A tyrosine on one of the target's helices is the landmark of this site, with a phenylalanine and an aspartate beside it and an arginine-bearing patch nearby. The target is a Streptomyces DNA primase/polymerase bifunctional N-terminal domain-containing protein, possibly just one domain of it, and the binder is a three-helix minibinder of 66 residues. However plausible they look, the structures and binding effects here are all computed, and none has been measured.

Target sequence: MSDVRALVEPSPGVLVHTARDRELASAHWLLSAAPAIKEARREWAENGIAVLRCGGLFTAIRISADIVHAAAGTDDPAAVCDYLARILRGPVFADHTSRRFYALVPASTSRLPVWSGNTIPDVECLGGNSFLGVPRPGRDDPRETRCHWVVPLDGPGDLCSPHAVRQLIDYGRFKRAAAERADDE

Starting binder: MSEQEELLAEYVKYMDLAYDLDENDPKAQEYKKKAYEAADKLQEKLGVSEMDVMVAHAKLVEERNQ

Here is the predicted structure of the unmutated complex.
């Protein structure tokens, strides 16, 4: 009589497979925003970054790193990553060459009054039919690449709240302004 | 009522006042400053993170919009 308990217990391989299934679902969802899916797959395979269209499935709020660092109280990459994961609880990637963070939000965000005018300095909510270079899911090591996920997309459409992004921006701008006043003393 | 509860209520009050005003209204910036001063006191005196305060406020806003 074999061990029936071993036949029904999940294994570590099942858990790893489930996590890979969510990553694959997230990748598939992102690619459905691509103008040409085959080309976007090739771009991810060759360059690690693919051009996707904003305004349909999602858009992004582009935030200067200075605002993010001021809000987090540090520029240490690991501490900033932890801060953003906790406060935004949605997908964020960084581009260290341009010193910007991109928080992925619902496509409708660009039509909200606070975002539609793009009146906040060093911040932009990308409009409909904008194009965005998005890193391949799993590209998350800041020491190996200049453009990488800080908080991964954890399932199709699991996006940042625009309100949480606004709170981050407002706080970061306040902290930056306070630091500038202290320097002028 | 605890000092923590009073400072959290102060944060929420001033952020709500700020968000009810036009983004460019000078009073909106004054209200944000007061809210953030309450958040700084929460962290400095009581060890409550600004992150937790902002998350709590975001959840309240979501509940009101239900």
């Amino acid at each position: 009589m074999s061990d029936v308990r071993a036949l029904v217990e999940p294994s570590p391989g099942v858990l790893v497979h489930t996590a890979r299934d969510r990553e694959l679902a997230s990748a598939h969802w992102l690619l459905s925003a691509a103008p040409a899916i085959k080309e976007a797959r090739r771009e991810w395979a060759e360059n690690g970054i693919a051009v996707l269209r904003c305004g349909g499935l999602f858009t992004a709020i582009r935030i200067s790193a200075d605002i993010v660092h001021a809000a987090a109280g540090t520029d240490d990459p690991a501490a900033v990553c932890d801060y953003l994961a906790r406060i935004l609880r949605g997908p964020v990637f960084a581009d260290h060459t341009s010193r910007r963070f991109y928080a992925l939000v619902p496509a409708s965000t660009s039509r909200l009054p606070v975002w539609s005018g793009n009146t906040i300095p060093d911040v932009e909510c990308l409009g409909g039919n904008s194009f965005l270079g998005v890193p391949r899911p799993g590209r998350d090591d800041p020491r190996e690449t200049r453009c990488h996920w800080v908080v991964p997309l954890d399932g199709p459409g699991d996006l940042c709240s625009p309100h949480a992004v606004r709170q981050l921006i407002d706080y970061g701008r306040f902290k930056r302004a306070a630091a500038e006043r202290a320097d002028d003393e | 009522m605890s000092e923590q509860e009073e400072l959290l209520a102060e944060y929420v009050k001033y952020m709500d006042l700020a968000y009810d005003l036009d983004e460019n209204d000078p009073k909106a910036q004054e209200y944000k400053k007061k809210a953030y001063e309450a958040a700084d006191k929460l962290q400095e005196k009581l060890g409550v993170s600004e992150m937790d305060v902002m998350v709590a406020h975001a959840k309240l806003v979501e509940e009101r919009n239900q």

At the start, binder Tyr19, Glu23 and Lys32 gather around target Arg166 and Asp170, while binder Tyr36, Glu50 and Met54 meet that landmark, Tyr171. Binder Met51 lies against target Tyr83 and Arg86. Each variant is made from the baseline, meaning the best design so far, and compared with it. All mutations are in the binder.

For D40W, the predicted outcome is a large loss of affinity. Binder Asp40, on helix 2, has no stable contact with the target in this baseline, yet with tryptophan there the binder cannot be placed reliably. The bulky ring may be hard to accommodate, but the contacts don't establish a cause.

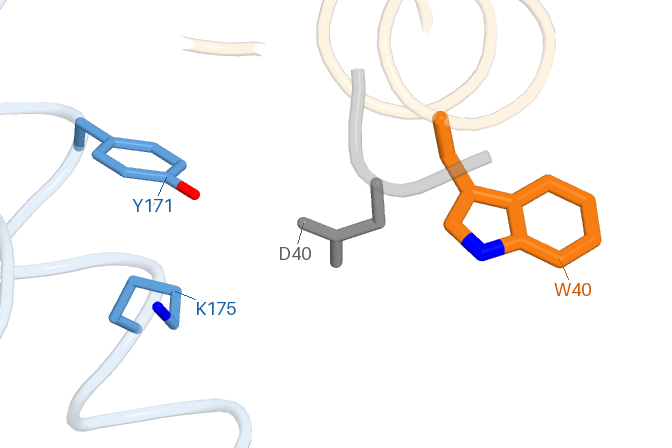
D40W near target Tyr171 and Lys175, with the old side chain in gray, the new one in orange and target residues in blue. These views use one predicted model apiece and draw its polar contacts as dashes; the text counts only contacts that most of the models share.

Swap in D40S and the design ends up a much weaker binder in the prediction. Again, no trustworthy bound arrangement emerges. Serine is small, so bulk alone cannot account for both results. Both mutations remove a carboxylate, which suggests that the negative charge matters even without a steady partner.

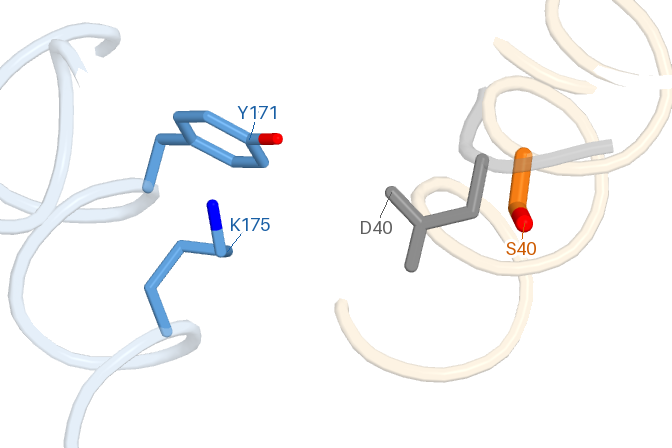
D40S, shown with target Tyr171 and Lys175.

When E62D is introduced, predicted binding holds steady. Binder Glu62 on helix 3 only grazes target Ser161, whereas the shorter aspartate keeps the charge and hydrogen bonds to it. That bond may do little more than replace one to water. The baseline keeps Glu62.

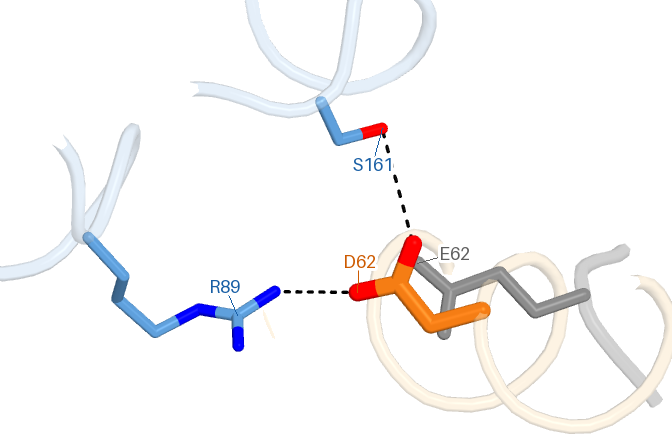
E62D with target Arg89 and Ser161.

Checked in silico, Y19H looks like a major downgrade. Binder Tyr19 on helix 1 rests against target His163 and Arg166 and hydrogen bonds to Asp170. With histidine, the binder's placement becomes uncertain. The smaller ring probably cannot supply the same packing while also reaching the aspartate.

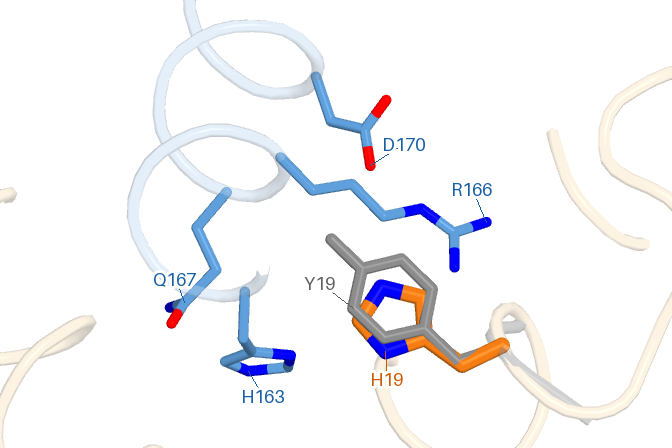
Y19H laid onto the earlier design's pose, with target His163, Arg166, Gln167 and Asp170.

Under Y11N, computed affinity goes down sharply. Binder Tyr11 on helix 1 merely brushes target Gln167, yet the asparagine variant has no dependable docked position. So light a contact doesn't explain the loss. The ring might support the binder's own helical bundle, and asparagine is also a poor helix former.

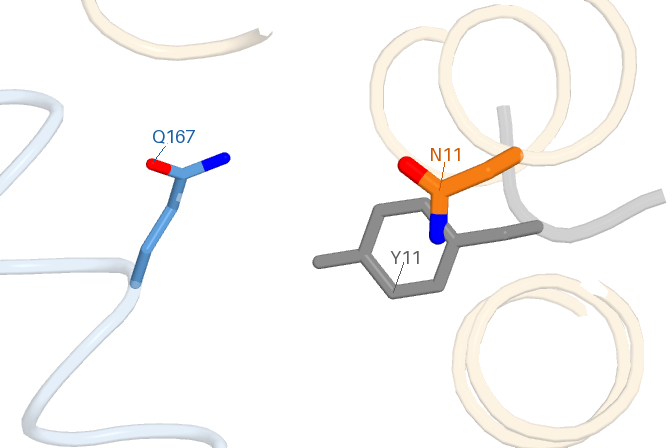
Y11N beside target Gln167.

The M51E variant is expected to bind about as well as the baseline. Binder Met51 on helix 3 packs against target Tyr83 and Arg86. Glutamate keeps both and adds Ile87, while binder Tyr19 picks up packing on target Asp170. An acid beside an arginine looks attractive, but no salt bridge appears, and the mutation is not kept.

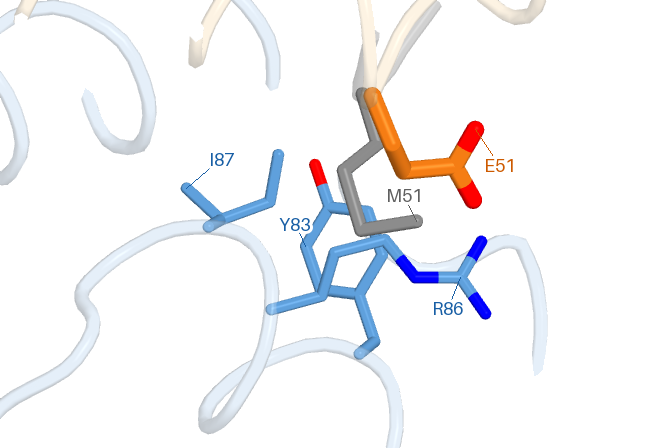
M51E among target Tyr83, Arg86 and Ile87.

For K33H, the prediction is essentially no change in affinity. Binder Lys33 on helix 2 skims target Phe174, and histidine settles against that ring. The added contact is apparently worth too little to matter, so the starting design remains the baseline.

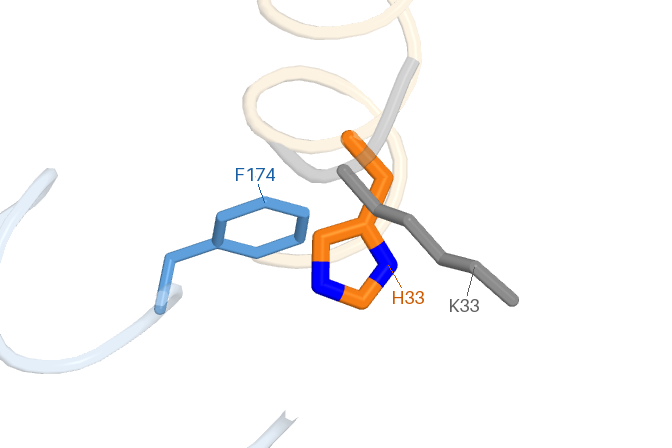
K33H next to target Phe174.

Swap in V55Y and the modelled binder ends up stronger. Binder Val55 on helix 3 hardly reaches target Arg86, Ile87 and Arg89, while tyrosine packs against Arg89, plausibly because a long, flat side chain can span the gap and lie along an arginine. Elsewhere, binder Tyr11 gains a hydrogen bond to target Gln167, and binder Ala58 meets target Ala164. Binder Tyr19 loses its packing on target His163, and binder Lys32 no longer sits near the like charge of target Arg166. V55Y joins the baseline.

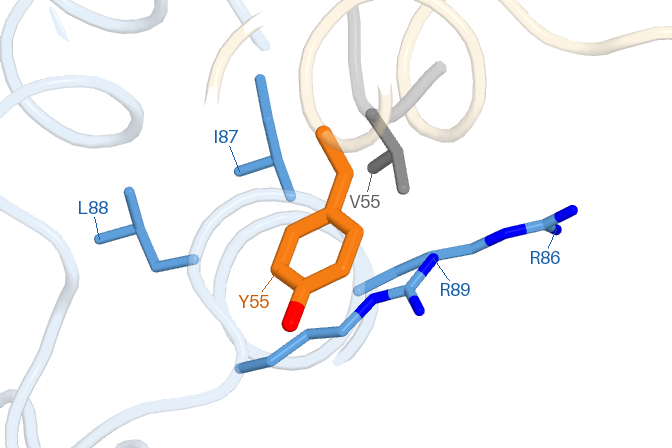
V55Y with target Arg86, Ile87, Leu88 and Arg89.

When Y36F is introduced into that baseline, predicted binding improves greatly. Binder Tyr36 on helix 2 lies against target Tyr171 and Phe174 and hydrogen bonds to the Tyr171 backbone. Phenylalanine gives up that bond but extends the packing to Asp170. Binder Asp40 now hydrogen bonds to target Tyr171 and forms a salt bridge with Lys175, although binder Lys32 is again near target Arg166. My reading is that removing the hydroxyl lets helix 2 seat better, which outweighs the lost bond. Y36F is carried forward.

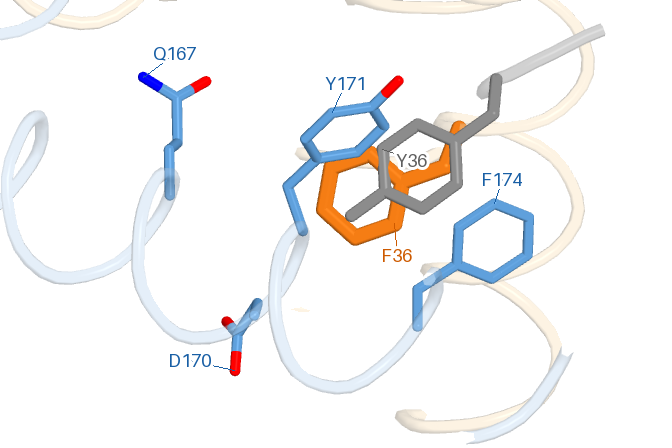
Y36F with target Gln167, Asp170, Tyr171 and Phe174.

Checked in silico on V55Y+Y36F, D40T looks like a downgrade. Binder Asp40 now has a hydrogen bond to target Tyr171 and a salt bridge with Lys175 to lose, and neutral threonine makes no lasting contact in their place. As with tryptophan and serine, the missing carboxylate is the likely cause.

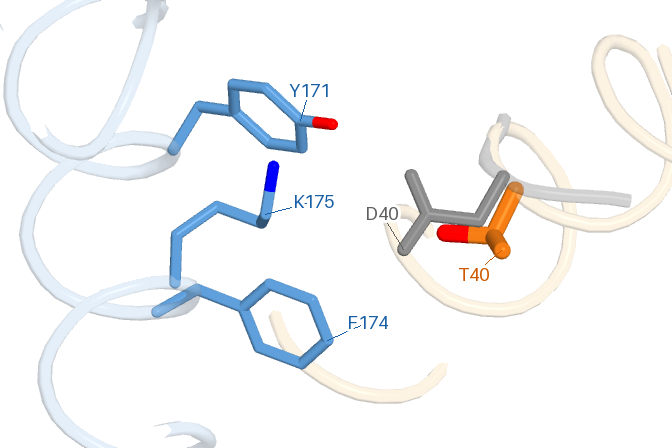
D40T near target Tyr171, Phe174 and Lys175.

Under M51A, predicted affinity goes up. In this baseline binder Met51 touches target Tyr83, Arg86 and Ile87, and alanine reaches the same residues with just a methyl group. Binder Ser49 gains a hydrogen bond to target Arg86, while binder Met54 loses its packing on target Gln167. A long side chain seems unnecessary here and may crowd its neighbors, which would fit the neutral result for the similarly long glutamate. The baseline becomes V55Y+Y36F+M51A.

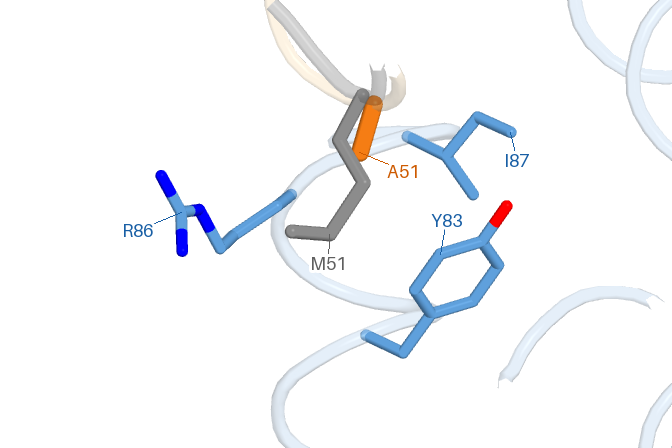
M51A among target Tyr83, Arg86 and Ile87.

The E62T variant is predicted to bind about as tightly as the baseline. Threonine turns the glancing contact of binder Glu62 with target Ser161 into a hydrogen bond, just as aspartate does. Charged or neutral, a partner for this loop serine seems to add little, and Glu62 stays.

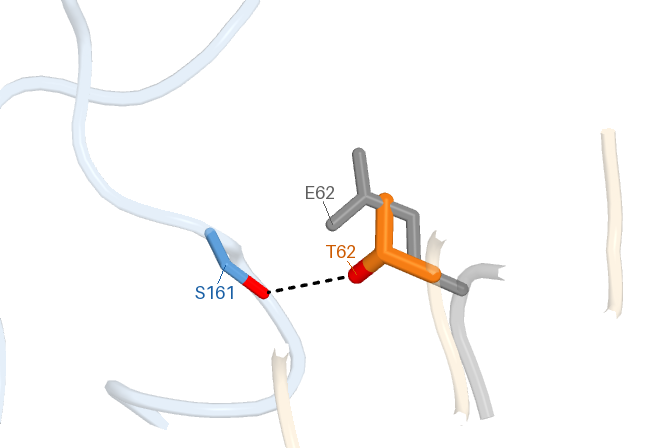
E62T beside target Ser161.

For Y19P, the computed outcome is a loss of affinity. By now binder Tyr19 lies across target His163, Arg166, Gln167 and Asp170, still hydrogen bonding to the last. Proline holds none of these contacts and may also distort helix 1. A hydrogen bond from binder His57 to target Gln167 disappears too, and a new salt bridge from binder Glu23 to target Arg173 evidently doesn't compensate.

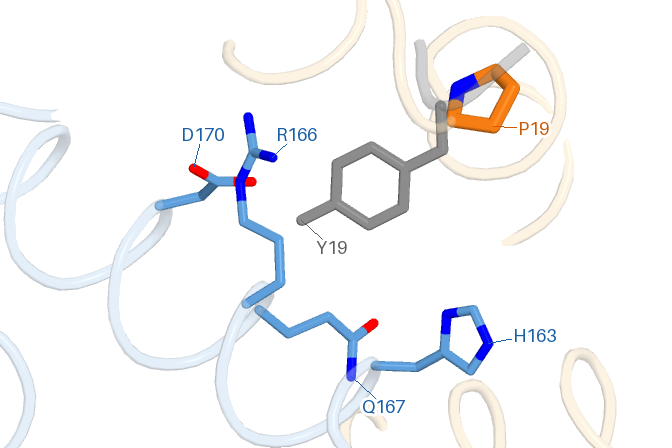
Y19P with target His163, Arg166, Gln167 and Asp170.

Swap in Y55G and the binder is predicted to end up far weaker. Binder Tyr55 covers target Ile87, Leu88 and Arg89 in this baseline, whereas glycine scarcely reaches Ile87. Binder Asp52 also loses its salt bridge with target Arg89, though binder Met54 regains packing on target Gln167. Glycine probably costs both contact surface and helix stability.

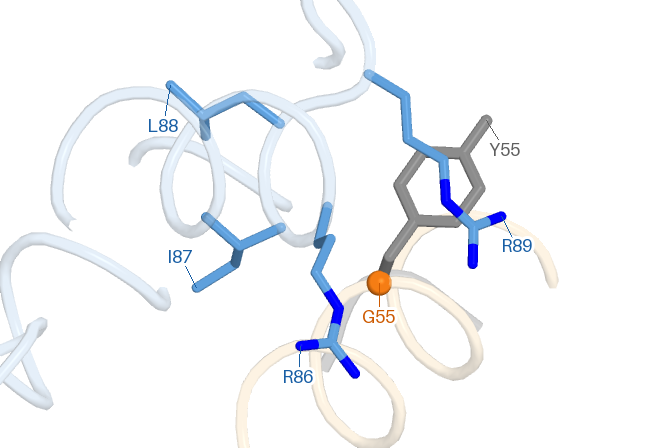
Y55G alongside target Arg86, Ile87, Leu88 and Arg89.

When Y55D is introduced, modelled binding declines. Aspartate trades the ring's packing for a salt bridge with target Arg89. Meanwhile binder Asp52 loses its bridges to target Arg86 and Arg89, and binder Ser49 its bond to Arg86, although binder Met54 again packs against target Gln167. The new acid seems to compete with Asp52, so a sensible-looking charge pair comes at the expense of existing ones. Tyr55 stays.

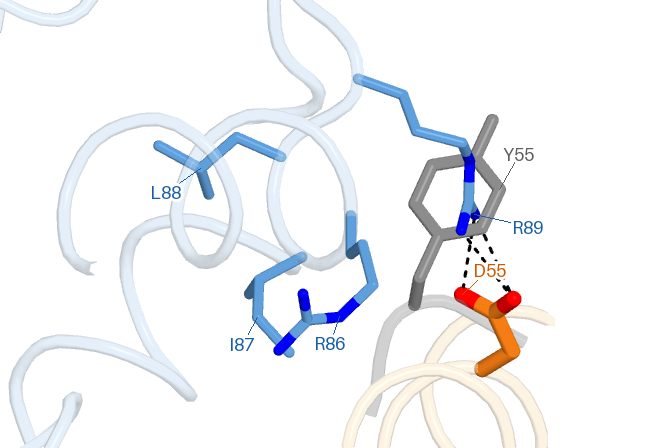
Y55D with target Arg86, Ile87, Leu88 and Arg89.

Checked in silico, K32V looks like a severe downgrade. Binder Lys32 on helix 2 both packs against target Asp170 and forms a salt bridge with it. Valine touches target Phe174 instead, and the whole binder shifts. Binder Tyr11 loses its bond to target Gln167, and binder Tyr19 comes off target His163 and Arg166. New contacts appear, from binder Gln4 and Leu8 to target Val4 and from binder Glu23 to target Arg173, but they seem a poor exchange. The lysine probably helps hold the binder in register.

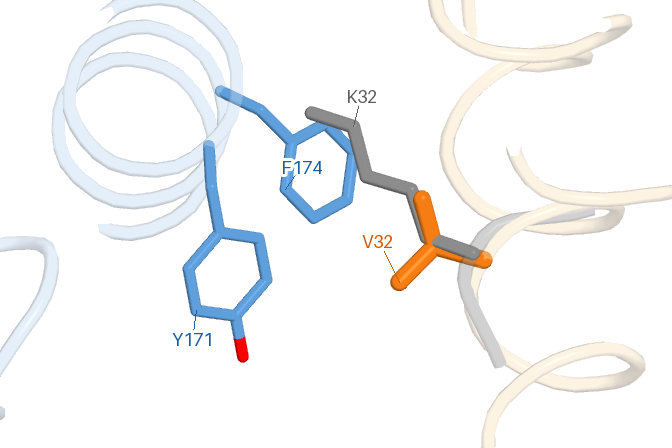
K32V with the old binder laid onto the new pose, showing target Tyr171 and Phe174.

The best design overall is V55Y+Y36F+M51A, which has a confidently modelled interface and is predicted to bind far better than the start.

Final binder: MSEQEELLAEYVKYMDLAYDLDENDPKAQEYKKKAFEAADKLQEKLGVSEADVMYAHAKLVEERNQ

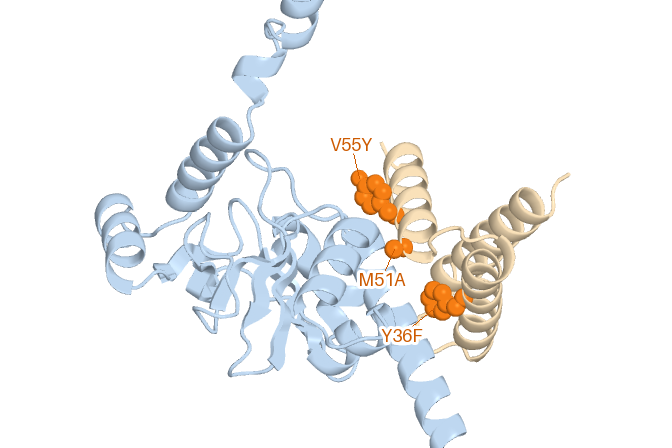
The final complex, with the target in pale blue, the binder in pale orange and the side chains that differ from the start as orange spheres.

The predictions favor a binder that grips the target helix running from His163 to Lys175 with aromatic rings and well-placed charges. That means tyrosine at binder position 19 and lysine at 32, both engaging target Asp170. It also means phenylalanine at 36 against target Tyr171 and Phe174, and aspartate at 40 for target Tyr171 and Lys175. Tyrosine is worth keeping at 11, where it ends up bonded to target Gln167.

On the target patch from Tyr83 to Arg89, they favor a small side chain at binder position 51 and a large aromatic one at 55, leaving binder Ser49 and Asp52 free to pair with the arginines. Binder Met54 spans the two regions, though no variant tests it. Positions 33 and 62 tolerate the mutations tried without benefiting from them.

The changes to avoid, on this computed evidence, are removing the charge at 32 or 40, shrinking the tyrosines at 11, 19 or 55, and putting another acid at 55 next to Asp52. An extra hydrogen bond or salt bridge is no guarantee of better predicted binding here, so judge each one by what happens to the contacts around it.